The target is a DUF2931 family protein from Rhodanobacteraceae.

Target sequence: MRHIWILGISLTLISSLSACDQSEPGLPYQAWRIGFLAPQNMEAWTEQAIVEDVHGHTFYNYESGTVAMVYNPDSASWSRDIGWGKGKYVVGAALPKSVYVRWQSLVERQTYSVTLEIPELARRQMLLQAPALIEAAGSTHNKEYYNAVAVGLAPGGIVRIWITGPGLTAIPMMCVHAQIESIGPSQGQTNGTYAYSRDQLNPVAQAYLKTHTIPYGIWGC

Starting minibinder sequence: MNVDNAKDVKVHIDEDEGIVGIRIKLEGVYYLLDISKEEYDETDKSDDEIAKEQLQKFIDRFLN

Predicted structure:
């Protein structure tokens, strides 16, 4: 009769271990995203991105183009609603270990690069769910995973990372300073020519810059 | 580079955003590609054929 208590404990432990054995290749999703964005009006152009996962696999995300942008005649702050940016799905990969990005700040006409070491806290967040604020037909909240890394690229080489997901509020994770690429845009291959001239920026960004200097110091770090 | 040697194709379909994410490996490196869900649904090609075509477009754009 006293031996029954010992056997009950053993069965509970076995059940708990089975429920927690969520490992390689068993992420709760088949893909996660990495995307790039900038503060309002502060147009940026990515030249290259390279992702390394925690298994040491390298993934090329060659995204040559303008990042996700929001335009505002009155503000150059980060958008209130941080989306997942412009980028690619990373399919069949372990969670991110690092992200390299090289980009042009088109408002400064300055080239930057950084290697972002993704913190363990961000990877843990990517395994969590929350109720999503999706179109609430039928008043049911679907749970969504934090399966997106949003990378904000600001003037002065300020870089911010959020973890987010479909219909989820983005969670800020880190802020770092990038390095200036002294060789200039396109690894020096364009003889100093940037992706846009000033008169090719969005008209709202152009108008903002006619009446404002670049508001350094407002983007964090 | 010969995309016929590429392997380890995987796709991820995002119905809500209308995006098909593609991963393919060539010469020890994975490449991240995509197409629209509309384009994906309109073709008779296999995932392998689609991935190799997208990789070829990337190589032509980036390495030329």
């Amino acid at each position: 009769m006293r031996h029954i208590w010992i056997l009950g404990i053993s069965l509970t432990l076995i059940s708990s271990l089975s429920a927690c054995d969520q490992s390689e290749p068993g992420l709760p999703y088949q893909a996660w995203r990495i995307g790039f964005l900038a503060p309002q009006n502060m147009e940026a152009w990515t030249e290259q991105a390279i992702v390394e996962d925690v298994h040491g696999h390298t993934f090329y995300n060659y995204e040559s183009g303008t990042v996700a942008m929001v335009y505002n005649p009155d503000s150059a702050s980060w958008s209130r609603d941080i989306g997942w940016g412009k980028g690619k799905y990373v399919v069949g990969a372990a969670l991110p270990k690092s992200v390299y990005v090289r980009w042009q700040s088109l408002v400064e006409r300055q080239t930057y690069s950084v290697t972002l070491e993704i913190p363990e806290l961000a990877r843990r967040q990517m395994l969590l769910q929350a109720p999503a604020l999706i179109e609430a037909a039928g008043s049911t909240h679907n749970k969504e995973y934090y399966n997106a890394v949003a990378v904000g690229l600001a003037p002065g080489g300020i870089v911010r990372i959020w973890i987010t997901g479909p219909g989820l509020t983005a969670i800020p994770m880190m802020c770092v300073h990038a390095q200036i690429e002294s060789i200039g845009p396109s690894q020096g291959q364009t003889n100093g020519t940037y992706a846009y001239s000033r008169d090719q920026l969005n008209p709202v960004a152009q108008a903002y810059l006619k009446t404002h200097t670049i508001p350094y110091g407002i983007w964090g770090c | 580079m010969n995309v016929d040697n590429a392997k380890d194709v995987k796709v991820h379909i995002d119905e809500d955003e209308g995006i098909v994410g593609i991963r393919i490996k060539l010469e020890g490196v994975y490449y991240l590609l995509d197409i629209s869900k509309e384009e994906y649904d309109e073709t008779d090609k296999s995932d392998d054929e689609i991935a190799k075509e997208q990789l070829q477009k990337f190589i032509d754009r980036f390495l030329n």

All structures and outcomes here are computed predictions, untested by experiment.

## Histidine at 34

Would the binder bind better or worse after D34→H? Worse than the start, the prediction says. Histidine still lies against the target's K88 but gives up aspartate's salt bridge to it, which probably explains the loss.

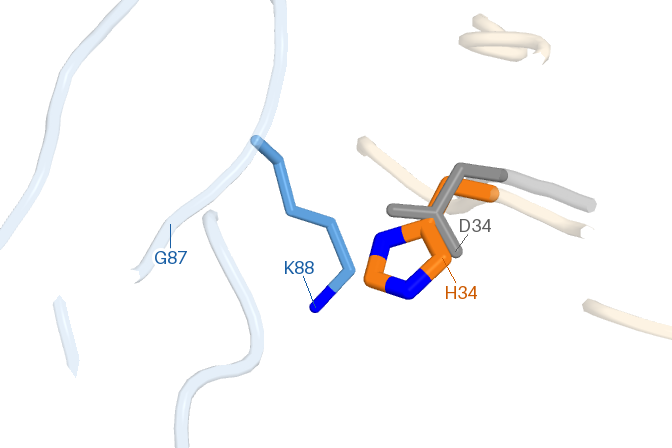
D34→H beside target G87 and K88, with the old side chain gray, the new one orange and the target's residues blue. Here and below, any dashes link polar atoms that lie close in one sampled model; the text counts only contacts that most of the models share.

## Isoleucine at 32

Does L32→I favour or disfavour binding? It is predicted to favour it, and this mutant becomes the running best. Isoleucine keeps leucine's contacts with target F59, Y60, K88 and V90, including the backbone hydrogen bond to Y60, and also reaches N61. Branching nearer the backbone may fit this largely hydrophobic patch more snugly.

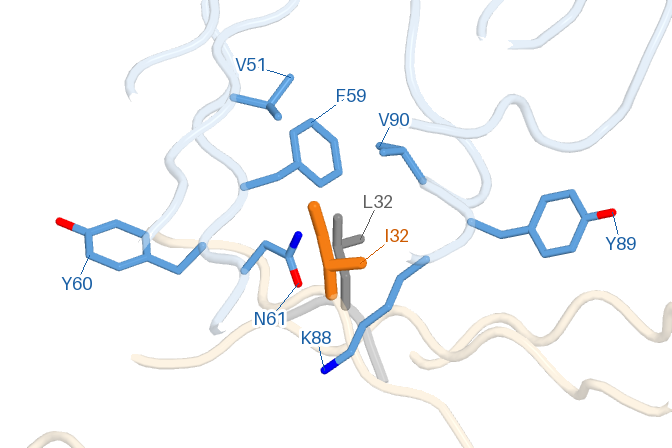
L32→I among target F59, Y60, N61, K88 and V90.

## Positions 11, 14, 17 and 34

What should we expect from V11→S, D14→A, E17→G and D34→H? Greatly diminished binding is predicted. The mutated residues lose hydrogen bonds to target Q30 and Y89 and contact with W84 and K88, and the binder moves toward target W45 and S186. Several anchors go at once, so no single mutation takes the blame.

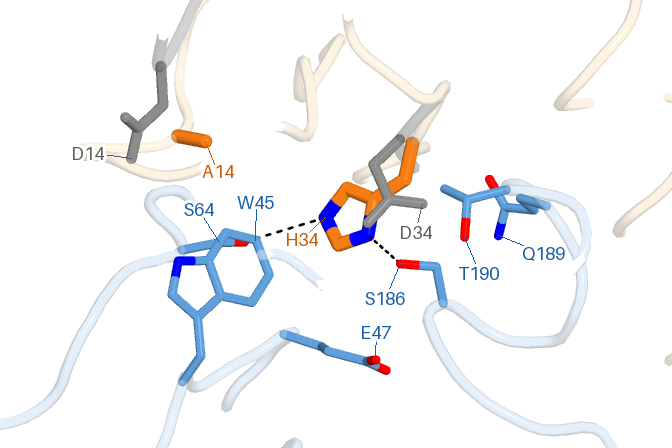
D34→H and D14→A near target W45, E47 and S186, with the old binder overlaid on the new pose.

## Positions 11, 12, 31 and 61

Would binding be better or worse after V11→G, H12→V, Y31→F and R61→Y? Much worse, by prediction. Where H12 spans target A31, Y89 and V91, the smaller valine reaches only Y89, and glycine at 11 may loosen the strand. The binder shifts, and its I32 no longer rests on target F59 and Y60.

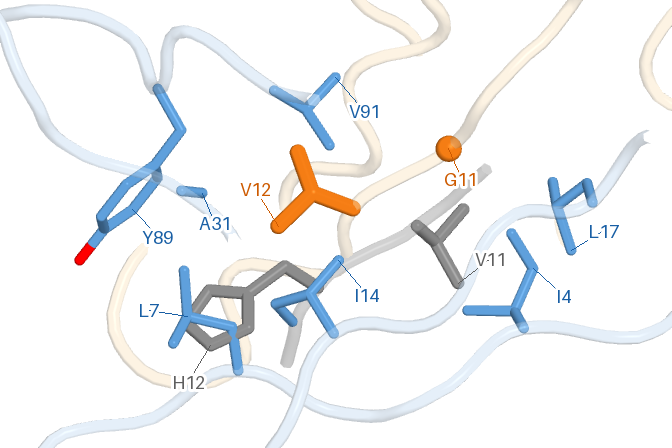
H12→V and V11→G with target I4, A31, Y89 and V91.

## Arginine at 32

Does I32→R favour or disfavour binding? It is predicted to disfavour it strongly. No reliable bound arrangement emerges, probably because a long, charged side chain suits isoleucine's place against target F59 and V90 poorly.

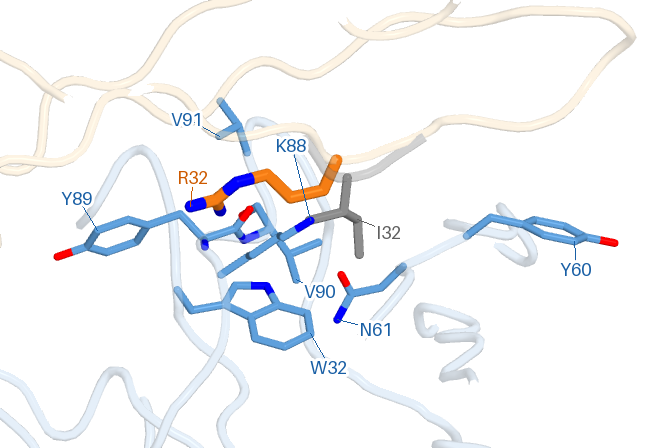
I32→R overlaid on the earlier pose, near target Y60, N61, K88 and V90.

## Positions 15, 21, 32 and 57

What is the likely outcome of E15→D, G21→A, I32→L and K57→E? Improved binding is predicted, and all four pass into the running best. Alanine rests on target Y89, which glycine only grazes, while the restored leucine retains contact with target N61. Binder E17 gains a salt bridge to target R33, though packing against K88 lessens. Positions 15 and 57 make no lasting contact, so alanine's methyl group is a plausible contributor, but it is not tested alone.

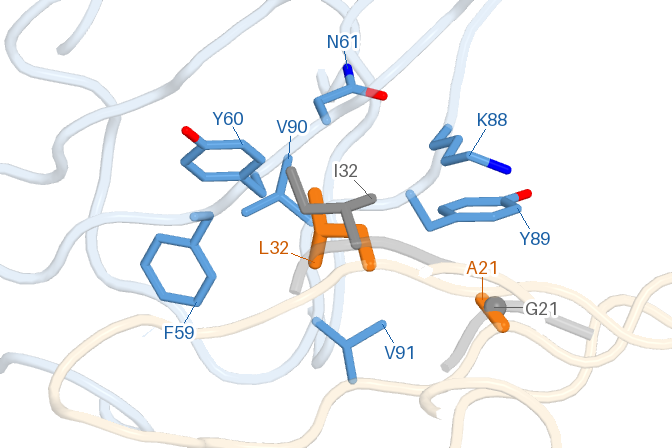
I32→L and G21→A with target F59, Y60, N61, Y89 and V90.

## Positions 10, 24, 32 and 58

Would the binder do better or worse with K10→L, I24→A, L32→I and F58→Y? It is expected to bind worse. L10 gains contact with target V91 and Y58 stays on Y62, but residue 32 trades packing against Y60 and N61 for K88. Since isoleucine helps in the earlier setting, its effect may depend on its neighbours, or the other mutations may be responsible.

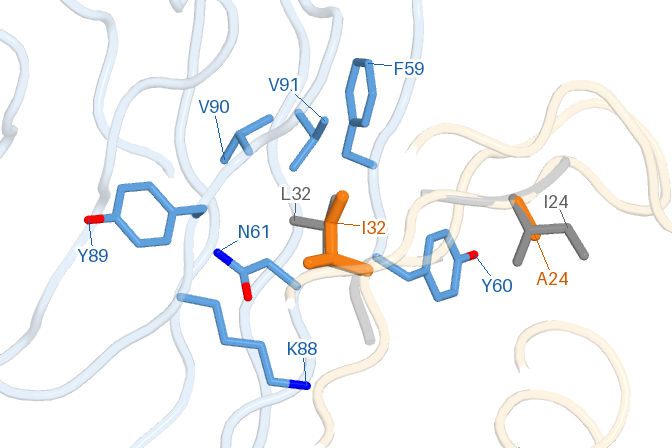
L32→I and I24→A with target F59, Y60, N61, K88 and V90.

## Glutamate at 34

Does D34→E favour or disfavour binding? Neither, as predicted binding is about the same, and D34 stays. The longer side chain loses the salt bridge to target K88, while binder L32 gains a backbone hydrogen bond to that lysine, perhaps compensating.

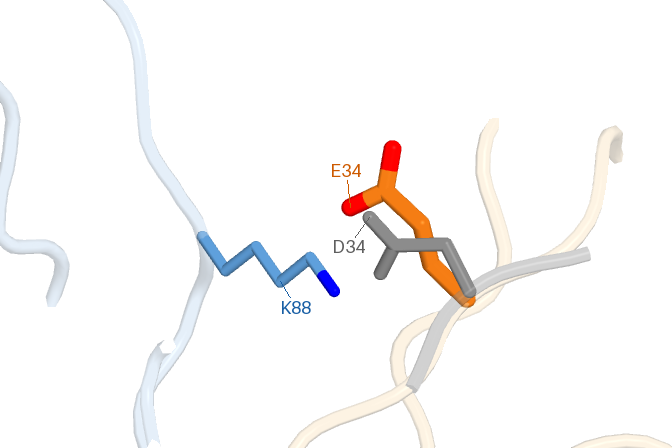
D34→E beside target K88.

## Positions 10, 23, 29 and 62

What do you expect from K10→W, R23→H, V29→Q and F62→M? Predicted binding falls sharply, and the binder cannot be placed with confidence. In the running best, R23 lies across target F59 and V91 and hydrogen-bonds to the G92 backbone, V29 meets target Y60, and F62 meets target Y62. Disturbing them together may remove too much support.

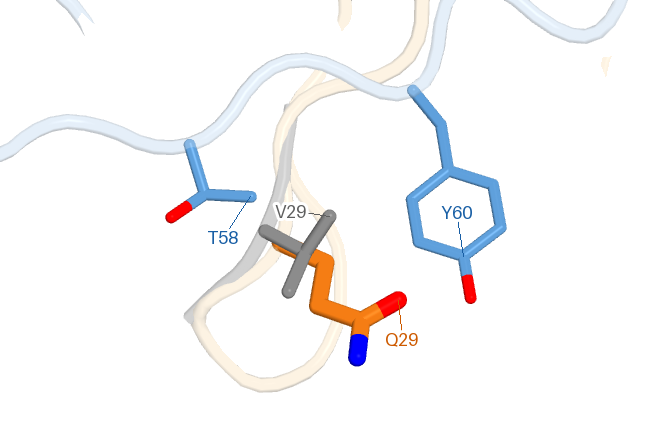
V29→Q overlaid on the earlier pose, beside target T58 and Y60.

## Positions 23, 32, 53 and 58

Would binding be better or worse after R23→Q, L32→R, E53→L and F58→Y? Far worse, as modelled. Residue 32 leaves target F59 and V90, and the shifted binder loses contacts with A31 and Y89. New hydrogen bonds form but apparently cannot compensate, again suggesting that arginine is ill suited to position 32.

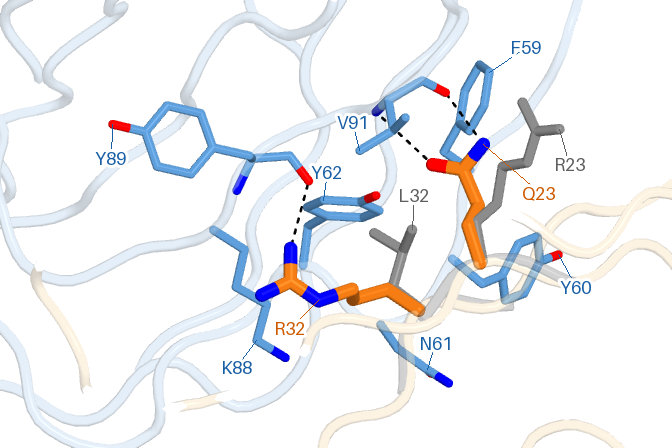
L32→R and R23→Q near target F59, Y60, Y62 and V91, with the old binder overlaid on the new pose.

## Positions 29, 58 and 62

Do V29→I, F58→Y and F62→I favour or disfavour binding? They are predicted to disfavour it. I29 adds contact with target T58 and Y58 remains on target Y62, but I62 only brushes that tyrosine. Losing phenylalanine's broad face may outweigh the added contact.

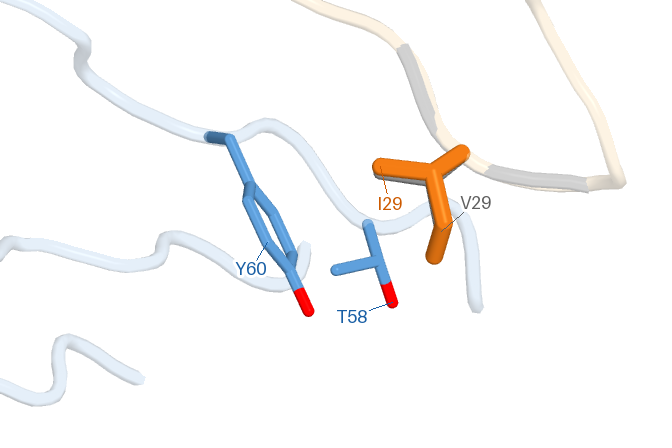
V29→I beside target T58 and Y60, with the old binder overlaid on the new pose.

## Isoleucine at 30

What should follow from Y30→I? Much weaker binding is predicted, with no dependable placement of the binder. Y30 lies against target H57 and F59 while its backbone pairs with T58 and Y60. Isoleucine could form the same backbone bonds, so the missing ring is the likelier problem.

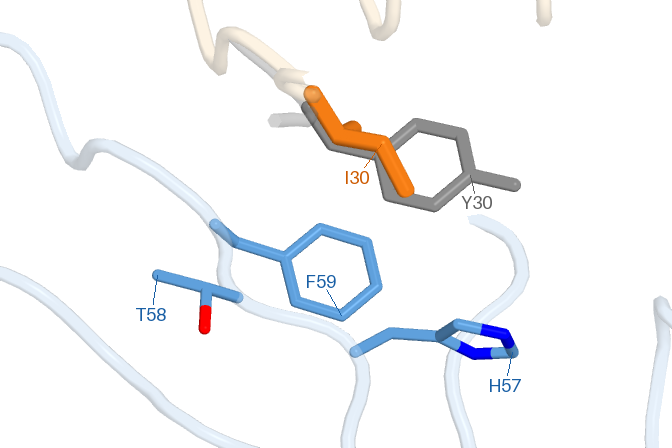
Y30→I beside target H57, T58 and F59.

## Positions 29, 30 and 32

Would the binder bind better or worse after V29→L, Y30→S and L32→Y? Much worse, the prediction says. Serine keeps contact with target H57 but loses F59, and the backbone pairing with T58 and Y60 disappears. The binder shifts and its helix leaves target Y62, suggesting that this strand positions other parts of the interface.

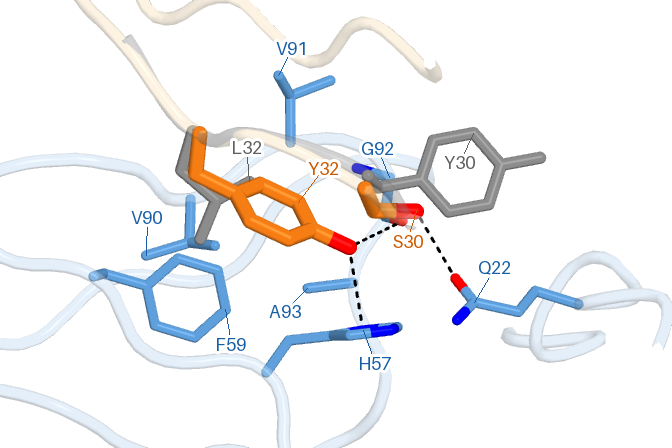
L32→Y and Y30→S near target H57, F59 and A93, with the old binder overlaid on the new pose.

## Positions 5, 7, 10 and 21

Do N5→D, K7→E, K10→L and A21→G favour or disfavour binding? They strongly disfavour predicted binding. Positions 5 and 7 stay off the interface and L10 reaches target V91, but glycine gives up the packing on Y89, and binder E17 loses its salt bridge to R33. This reverses changes seen when alanine enters, supporting a role for A21 without isolating it.

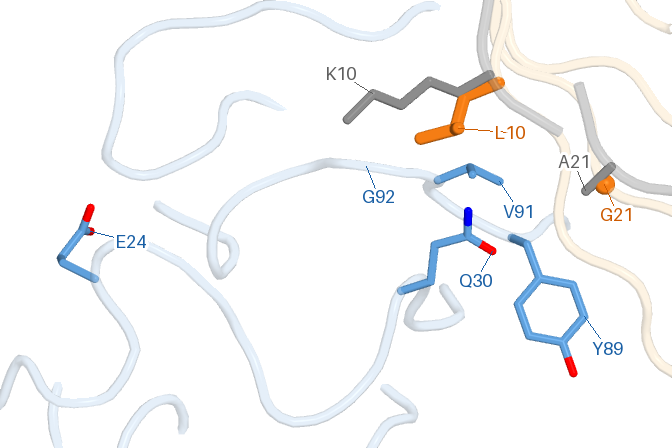
K10→L and A21→G with target E24, Y89 and V91.

## Phenylalanine at 11

What is the expected outcome of V11→F? Predicted binding is essentially unchanged, and V11 stays. Either residue only skims target Q30 and V91, so the ring seems to find nothing more to hold.

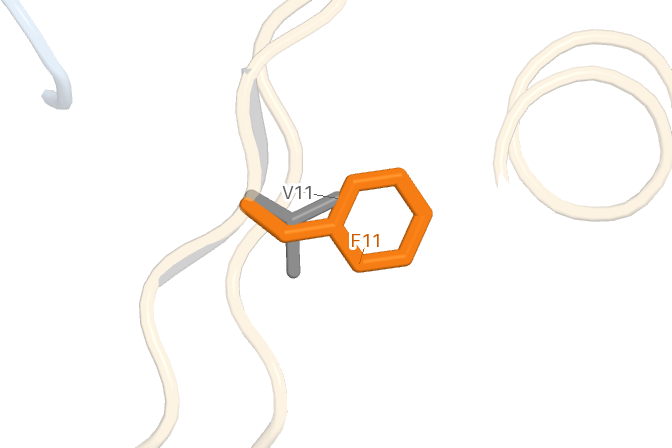
V11→F, with no target residue close enough to draw.

## Isoleucine at 62

Would binding be better or worse after F62→I alone? Far worse, by prediction. Both residues touch target Y62 here, so the contacts do not explain the size of the loss. A flat aromatic ring may meet tyrosine better than a branched chain does.

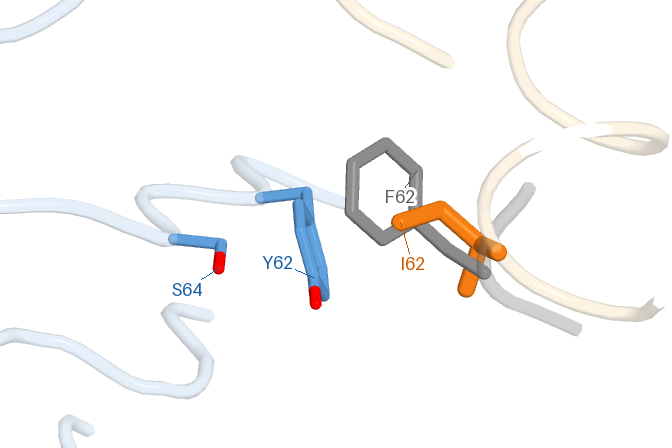
F62→I beside target Y62 and S64.

## Positions 14, 30 and 58

Do D14→A, Y30→F and F58→I favour or disfavour binding? They are predicted to favour it, and this mutant becomes the running best. A14 still touches target Y89 but loses the hydrogen bond, while binder E17 now bonds to Y89 and rests against it and W84. F30 preserves tyrosine's contacts and I58 stays on target Y62, though binder R23 leaves F59. The credit cannot be divided among the three mutations.

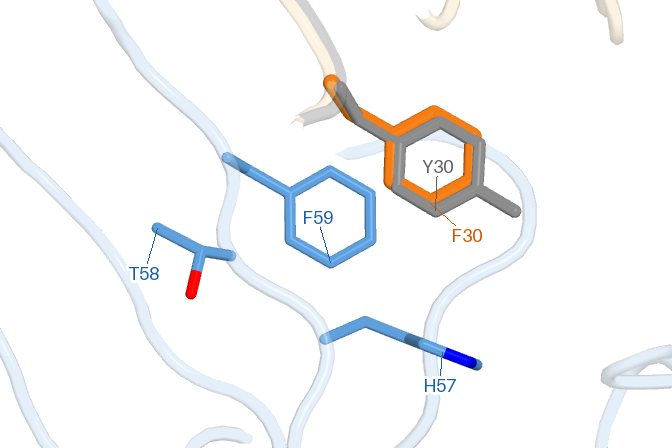
Y30→F beside target H57, T58 and F59.

## What does this target want?

That mutant is the best overall, with predicted binding far better than the start. It carries D14→A, E15→D, G21→A, Y30→F, K57→E and F58→I.

Final sequence: MNVDNAKDVKVHIADDEGIVAIRIKLEGVFYLLDISKEEYDETDKSDDEIAKEQLQEIIDRFLN

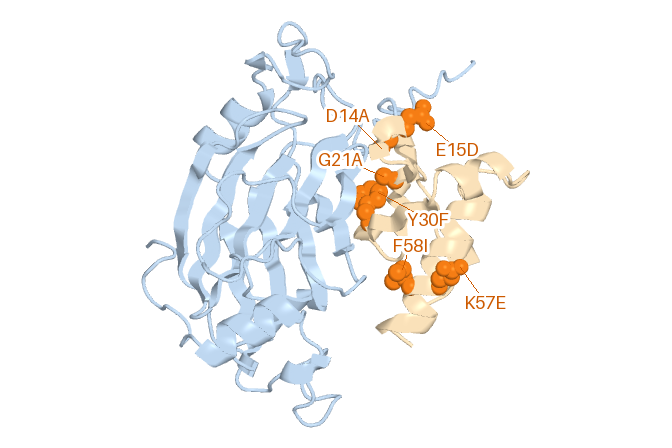
The final complex, with the target pale blue, the binder pale orange and side chains that differ from the start as orange spheres.

The predictions favour a binder strand that pairs with the backbone of target T58 and Y60. It should carry tyrosine or phenylalanine at 30, against target H57 and F59, and leucine or isoleucine at 32, against F59 and V90. An acidic residue suits position 34, near target K88. On the binder's helix, phenylalanine is preferred at 62 against target Y62, while 58 accepts isoleucine.

Combined mutations give more tentative support to binder H12 and A21 around target Y89, binder E17 opposite R33, and binder R23 along V91 and G92. The predictions argue against arginine at 32, histidine at 34 and removing the ring at 30 or 62. They also suggest that new contacts are a poor trade when the binder must shift to make them.